The site on this TrmB family transcriptional regulator from Eubacteriales is largely polar: its helices and loops present charged groups, amides and hydroxyls alongside a tyrosine ring. A binder covering such a surface must compensate for the hydrogen bonds these groups would otherwise make with water.

Target sequence: MKAQFITAEEVQDVLGVSRSKAYQIVQGMNRELKAQGFITISGKCPIAYFRKKFYGLEFDQNDRITPAPCSA

Starting antibody Fv: VH: DVQLVESGGGLVQPGGSRKLSCSASGFTFSESDMHWVRQAPEKGLEWVAYISKSGSIIYYADTVKGRFTISRDDPKNTLFLQMTSLRSEDTAMYYCVRETLEDDIPYMDFWGQGTTLTVSS VL: DIVMTQATSSVPVTPGESVSISCRSSKSLADDSGNNYLYWFLQRPGQSPQLLIYRASNRFSGVPDRFSGSGSGTAFTLTISRLEAEDVGVYYCMQDLDDRDTFGAGTKLELK

Predicted structure:
């Protein structure tokens, strides 16, 4: 069960951003991928591309995102 | 055709409880985020609650937080609003609202016809 | 919560004229990329609200091109050119910048 895509809900959770900001982030990445000729799926983007754009995110051995420690 | 049909309104006494239902058809309900929006008589629109398609993200307006619970039953294509500790200011038409994505932009594109809740002694 | 202000509550109109409806927000609705999280809805008499404009200036599918949205930051305008009788009703602006959406109080267009 290797994650291939990250959804806007997961982006919201991982980055601690508002729902609208999460969709804007996914939109930006999908627009970039479309400009390179890739097919995109609305509401999610390839996790490898997301990982490339956000420094310091932690991933498990299946390329799933582990949320960074928050203000606990 | 897309349909959203709200039900469960009617007359309730202050302090009472009521559960509203919204039956969805004509689209894949399990792939849509949903909202409740209400409109008091001769007043404007007030957003009430949001639930994500997975059910894991839920938001409420401050005016209803702690008293209302939004939920969904995807196998039954049904959205719910459980209301408790009802007040006269909760009197309104309640709309079930679908959210759709276009180019990763979510927006409220379809509204049901509404069900009227009246909270009165 | 972000307060949405529609200063004009009612505008008498005549078919064929152009009319503009204003909306102001208590906080900028723009993000770093220039997106404005502002929406316009129309509620015709006896009907449910319907979406007209999303992200300040984009017409929703099936909305006639006589409807146009403009503005940014804290000030927004809906313009209806060559108004038709069916355009009467109450127009609401809404924001979804944060997790809790808020609406303006509405601007009613009614025939003279």
């Amino acid at each position: 069960m290797k994650a291939q895509f990250i959804t806007a809900e997961e982006v919201q959770d991982v980055l601690g951003v508002s729902r609208s900001k999460a969709y804007q982030i996914v939109q930006g990445m999908n627009r970039e991928l479309k400009a390179q000729g890739f097919i995109t799926i609305s509401g999610k983007c390839p996790i490898a591309y997301f990982r490339k754009k956000f420094y310091g995110l932690e991933f498990d051995q299946n390329d799933r995102i582990t949320p960074a420690p928050c203000s606990a | 055709d897309v349909q959203l049909v709200e039900s469960g309104g009617g007359l309730v006494q202050p302090g009472g409880s009521r559960k509203l239902s919204c039956s969805a058809s004509g689209f894949t309900f399990s792939e849509s985020d949903m909202h409740w929006v209400r409109q008091a008589p001769e007043k404007g629109l007030e957003w009430v609650a949001y639930i994500s398609k997975s059910g894991s993200i839920i938001y409420y307006a401050d005016t209803v937080k702690g008293r209302f619970t939004i939920s969904r039953d995807d196998p039954k294509n049904t959205l719910f609003l459980q209301m408790t500790s009802l007040r006269s200011e909760d009197t309104a038409m309640y709309y079930c609202v679908r959210e759709t994505l276009e180019d990763d932009i979510p927006y409220m594109d379809f509204w049901g016809q509404g069900t009227t809740l009246t909270v009165s002694s | 919560d972000i307060v949405m202000t529609q200063a004009t509550s009612s505008v008498p109109v005549t078919p064929g004229e152009s009319v503009s409806i204003s909306c102001r927000s208590s906080k900028s609705l723009a993000d770093d990329s220039g997106n404005n999280y502002l929406y316009w809805f129309l509620q015709r008499p006896g009907q449910s609200p319907q979406l007209l404009i999303y992200r300040a200036s984009n017409r929703f599918s099936g909305v006639p091109d006589r409807f146009s949205g403009s503005g940014s930051g804290t000030a927004f305008t809906l313009t209806i050119s060559r108004l038709e009788a069916e355009d009467v009703g109450v127009y609401y602006c809404m924001q979804d910048l944060d997790d809790r959406d808020t609406f303006g109080a509405g601007t009613k267009l009614e025939l003279k």

The prefixes H: and L: mark the binder's heavy and light chains, each numbered sequentially, and unprefixed residues belong to the target. All structures and changes in binding are computed, not measured.

## Variant 1: H:L101Q

H:L101, in CDR-H3, rests against Y23 and S42. When it becomes glutamine, predicted binding stays about where it was. The glutamine still lies against Y23 and adds a backbone hydrogen bond to S42, suggesting that a polar side chain can fill this space comparably well. The starting sequence remains the working design.

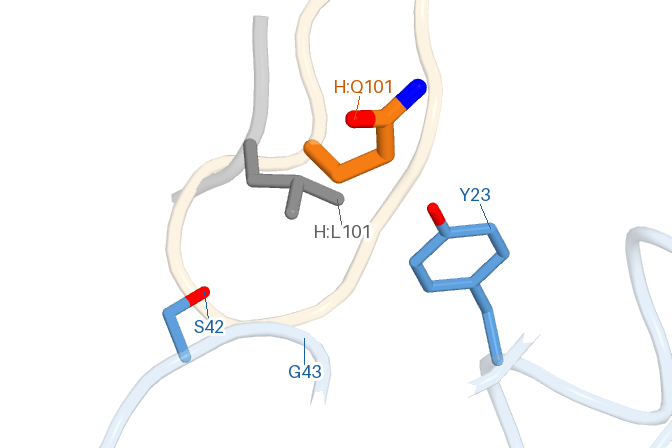
H:L101Q with Y23, S42 and G43, showing the old side chain in gray, the new in orange and target residues in blue. Only one of the repeated predictions is pictured each time, with dashes for its possible hydrogen bonds; the text follows the consensus of the predictions, so the two can differ.

## Variant 2: H:E99D

H:E99, in CDR-H3, forms a salt bridge with R19. With aspartate here, modelled engagement of the target intensifies. The bridge survives, H:P106 meets R19, and H:D103 and L:D31 pair with R31 and K21, respectively, although H:D104 loses some contacts. The shorter acid may let the loop settle differently while preserving its charge pair. This becomes the working design.

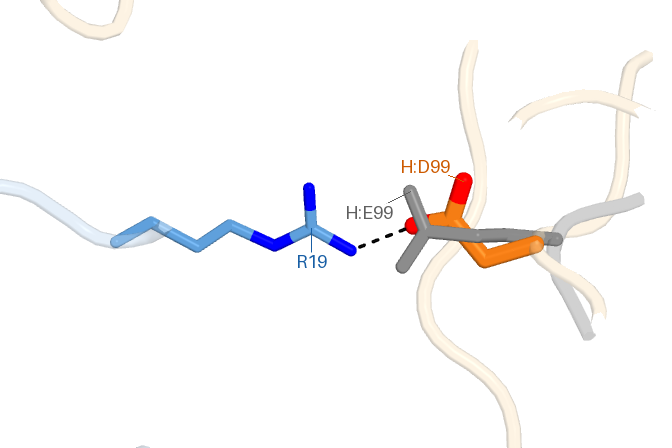
H:E99D with target R19.

## Variant 3: H:P106V and L:N35S

H:P106 in CDR-H3 contacts R19 and Y23, while L:N35 in CDR-L1 lies against Q24. The prediction for the pair is essentially no effect on binding. Valine retains only Y23 and serine scarcely reaches Q24, but added packing by H:L101 and H:D104 may compensate. Neither mutation is kept.

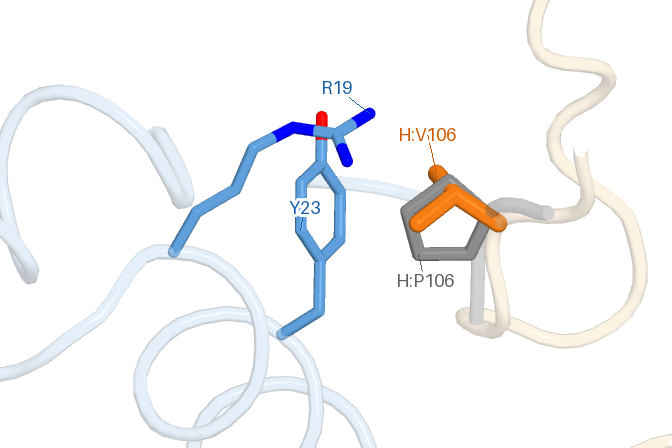
H:P106V with target R19 and Y23.

## Variant 4: L:N35S

The asparagine against Q24 is now mutated alone. In this variant, the computed interaction is preserved. Serine makes little contact, while nearby L:S33 gains a hydrogen bond to Q24, possibly offsetting the loss. The working design is unchanged.

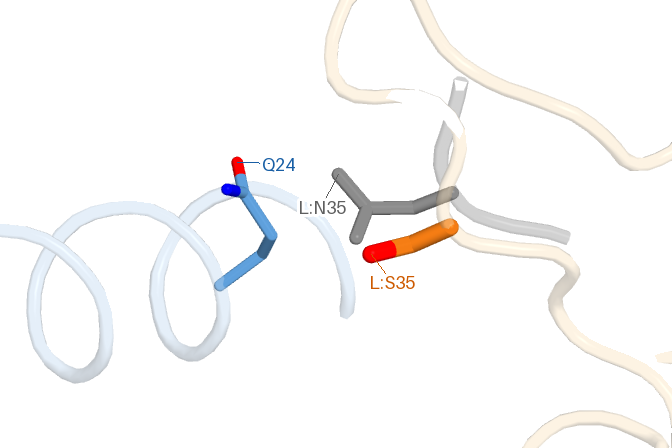
L:N35S with target Q24.

## Variant 5: H:K53R, H:L101Y, H:D103L and L:D32G

H:K53 in CDR-H2 grazes E9, and H:L101 contacts Y23 and S42. H:D103 in CDR-H3 hydrogen-bonds to Q27 and pairs with R31, while L:D32 in CDR-L1 pairs with K21. With these mutations, predicted binding gets worse.

Arginine gains a hydrogen bond to Y23 and tyrosine one to the S42 backbone, but leucine and glycine contribute little, and L:D31 also loses K21. The lost charge pairs plausibly outweigh the gains, though no mutation is isolated. The set is discarded.

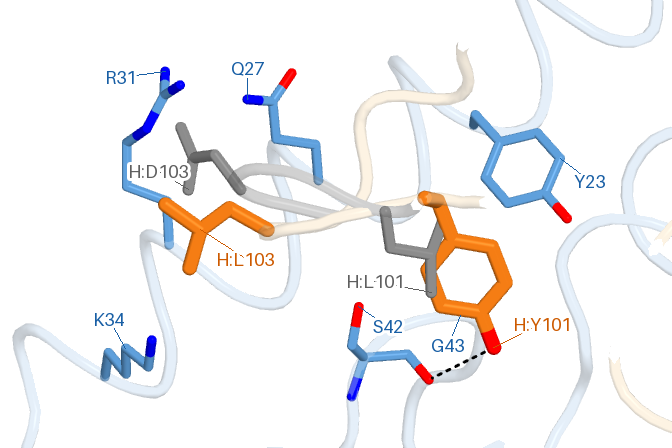
H:L101Y and H:D103L with target Y23, Q27, R31, K34, S42 and G43.

## Variant 6: L:D99G

L:D99, in CDR-L3, sits against S18 and hydrogen-bonds to the R19 backbone. With glycine here, predicted engagement wanes sharply. Glycine holds no stable contact, and L:D96 loses a hydrogen bond to S20. Carboxylates suit the exposed backbone NH groups at the start of a helix, where R19 lies, so the mutation probably removes an anchor and may also loosen the loop. Aspartate stays.

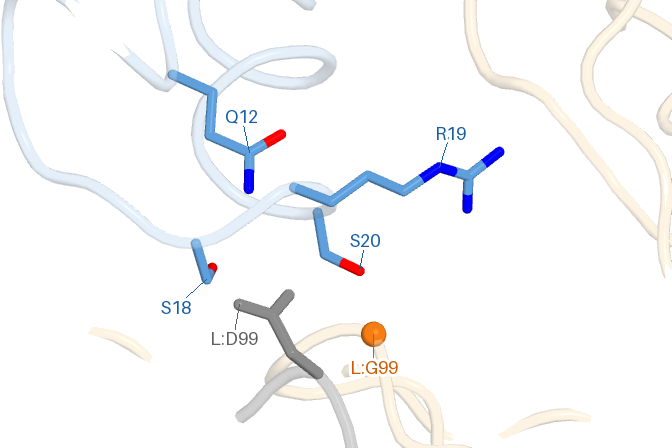
L:D99G with target Q12, S18, R19 and S20.

## Variant 7: H:D104H and L:D99H

H:D104, in CDR-H3, contacts Q27 and hydrogen-bonds to N30, S42 and the G43 backbone, while L:D99 holds S18 and R19. The prediction for two histidines is greatly reduced binding. The complex cannot be placed reliably, so new contacts are unknown. Losing L:D99 could suffice, which leaves the role of H:D104H unresolved. Both are dropped.

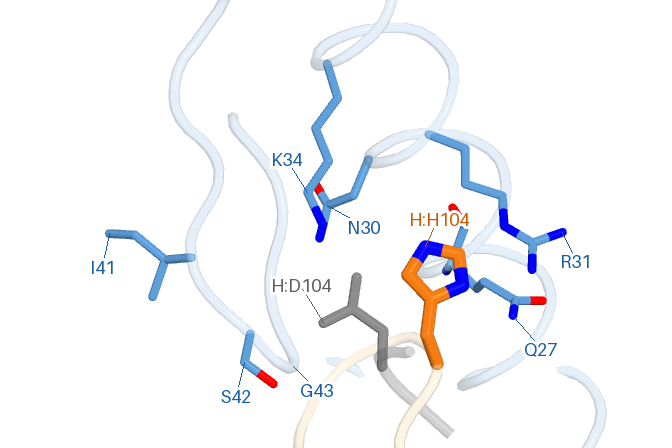
H:D104H, overlaid on the earlier design's pose, with target Q27, N30, R31, K34, I41, S42 and G43.

## Variant 8: H:I105E

H:I105, in CDR-H3, lies against Y23 and Q27. In the glutamate variant, the modelled interaction is about the same. Hydrogen bonds to Q24 and Q27 replace the packing, and H:D103 loses its R31 bridge. The new bonds may only repay these losses and the cost of desolvating an acid. Isoleucine is retained.

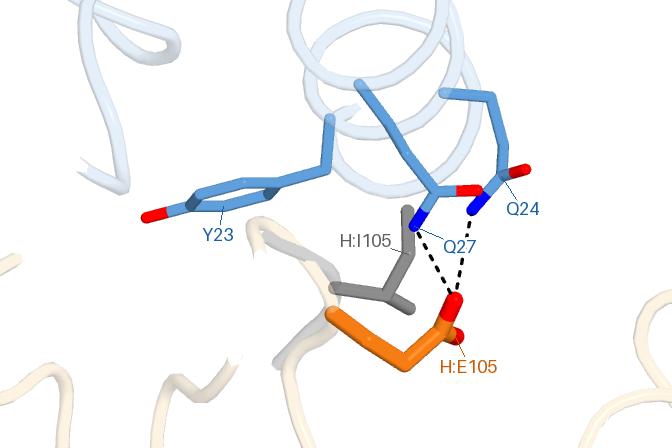
H:I105E with target Y23, Q24 and Q27.

## Variant 9: H:I57V, H:D103H, L:N35E and L:D99A

H:I57 in CDR-H2 touches E9, H:D103 engages Q27 and R31, L:N35 meets Q24, and L:D99 holds S18 and R19. When all four change, predicted binding gets far worse. No dependable binding geometry emerges. Alanine cannot make the side-chain hydrogen bond of L:D99, a likely cause, although the other mutations may contribute. None is carried forward.

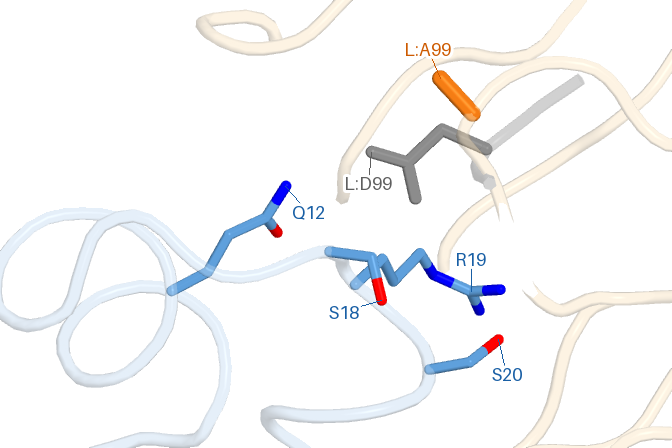
L:D99A, overlaid on the earlier design's pose, with target Q12, S18, R19 and S20.

## Variant 10: H:Y59T and L:D99Y

H:Y59, in CDR-H2, hydrogen-bonds to Q12, and L:D99 again starts against S18 and R19. Computed engagement by this variant falls steeply. Its placement is too uncertain to assign contacts. Tyrosine is probably a poor substitute for the compact acid, but its effect cannot be separated from that of H:Y59T. The working design stands.

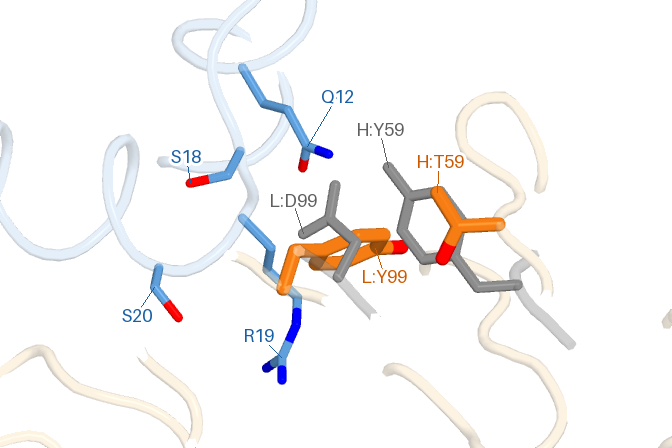
L:D99Y and H:Y59T with target Q12, S18, R19 and S20.

## Variant 11: H:D33E and L:N35S

H:D33, in CDR-H1, forms a salt bridge with R19, and L:N35 contacts Q24. Here the prediction is enhanced binding. Glutamate keeps the bridge and also reaches Y23, adding packing and a hydrogen bond, while serine now hydrogen-bonds to Q24. Since L:N35S alone is neutral, the longer acid is the likelier source of the gain, though the two may cooperate. Both enter the working design.

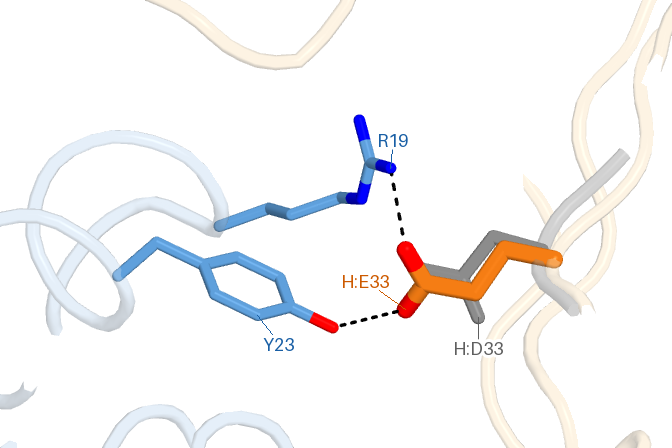
H:D33E with target R19 and Y23.

## Variant 12: H:Y59F

This mutation removes the hydroxyl from H:Y59, the hydrogen-bond partner of Q12. In this variant, the predicted interaction is weakened. Phenylalanine only brushes Q12, and H:I105 loses contact with Y23. The ring alone appears insufficient for this polar neighbor, and tyrosine is kept.

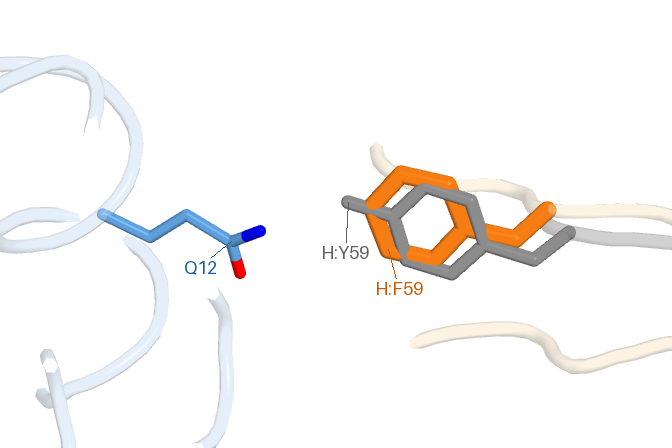
H:Y59F with target Q12.

## Variant 13: H:Y50L, H:K53R, H:I57L and H:D103F

In CDR-H2, H:Y50 lies against R19 and hydrogen-bonds to it, H:K53 grazes E9 and Y23, and H:I57 touches E9. H:D103 engages Q27 and R31. With these replacements, modelled binding gets much worse.

Both leucines maintain packing, but the H:Y50 hydrogen bond and the polar contacts of H:D103 vanish. H:R53 lies near K44 and H:E33 near E9, so like-charge repulsion may compound the losses. No single cause is isolated, and the set is rejected.

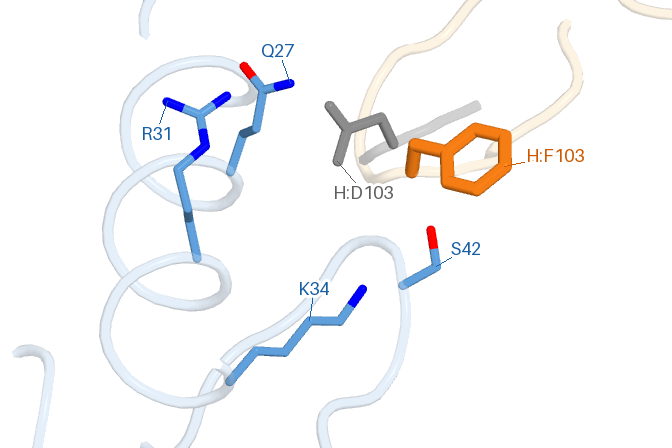
H:D103F with target Q27, R31, K34 and S42.

## Variant 14: H:P106V, L:F60L, L:R100L and L:D101L

H:P106 contacts R19 and Y23, whereas L:F60 in CDR-L2 and L:R100 and L:D101 in CDR-L3 have no persistent target contact. Predicted engagement by this variant intensifies.

Valine keeps Y23, and none of the leucines engages the target steadily. H:L101 gains G43, H:D104 gains V26, and H:D103 trades its Q27 hydrogen bonds for a backbone bond to S42, while H:Y50 loses its hydrogen bond to R19. These contacts do not clearly explain the gain, which may reflect altered loop conformations. All four mutations join the working design.

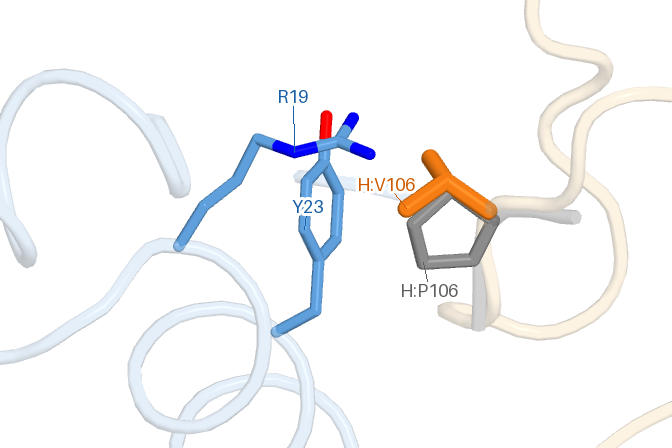
H:P106V with target R19 and Y23.

## Variant 15: H:L101D, H:E102H, L:D31Y and L:D96Q

H:L101 rests against Y23, S42 and G43, and its neighbor H:E102 grazes S42. L:D31 in CDR-L1 pairs with K21, while L:D96 in CDR-L3 pairs with R19 and makes a backbone hydrogen bond to S20. The prediction is reduced binding.

H:D101 hydrogen-bonds to S42 and the G43 backbone but leaves Y23, and H:H102 remains peripheral. L:Y31 bonds to S18 and covers S20, K21 and Q24, while L:Q96 makes little contact. Losing two salt bridges and the Y23 packing probably outweighs the additions. The set is not adopted.

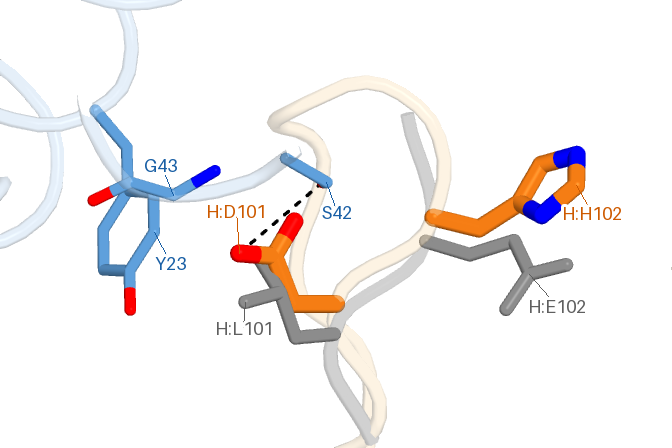
H:L101D and H:E102H with target Y23, S42 and G43.

## Final design and target preferences

Variant 14 is the best overall, carrying H:D33E, H:E99D, H:P106V, L:N35S, L:F60L, L:R100L and L:D101L. It is predicted to bind far better than the start, and its interface is modelled with moderate confidence.

Final sequence: VH: DVQLVESGGGLVQPGGSRKLSCSASGFTFSESEMHWVRQAPEKGLEWVAYISKSGSIIYYADTVKGRFTISRDDPKNTLFLQMTSLRSEDTAMYYCVRDTLEDDIVYMDFWGQGTTLTVSS VL: DIVMTQATSSVPVTPGESVSISCRSSKSLADDSGSNYLYWFLQRPGQSPQLLIYRASNRLSGVPDRFSGSGSGTAFTLTISRLEAEDVGVYYCMQDLDDLLTFGAGTKLELK

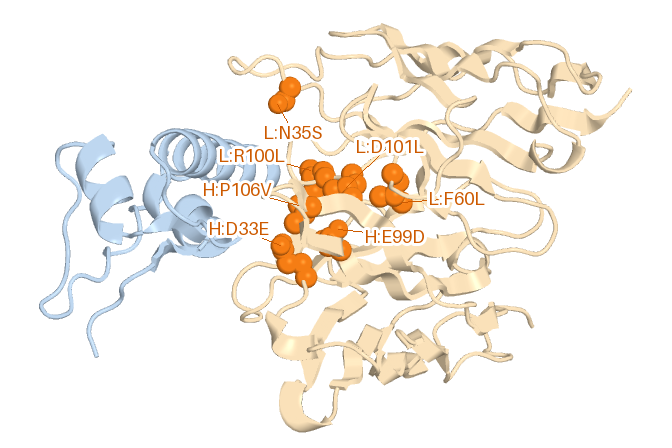
The final complex, with the target in pale blue, the binder in pale orange and side chains that differ from the start as orange spheres.

The predictions favor acids around the target's basic residues: H:E33, H:D99 and L:D96 at R19, and L:D31 and L:D32 at K21. Length matters, with aspartate preferred at H:99 and, apparently, glutamate at H:33. They also favor aspartate at L:99 against the R19 backbone and a tyrosine hydroxyl at H:59 for Q12. In the final model, H:S52, H:S54 and H:S56 offer hydroxyls to E9, nonpolar H:L101 and H:V106 lie against Y23, and H:D104 bonds to N30, S42 and G43.

Above all, the predictions argue against replacing L:D99, since every variant lacking it fares far worse. On evidence from combined mutations, they also disfavor trading salt bridges for hydrophobic bulk and bringing like charges together. Extra hydrogen bonds from H:L101Q or H:I105E are tolerated but bring no predicted gain.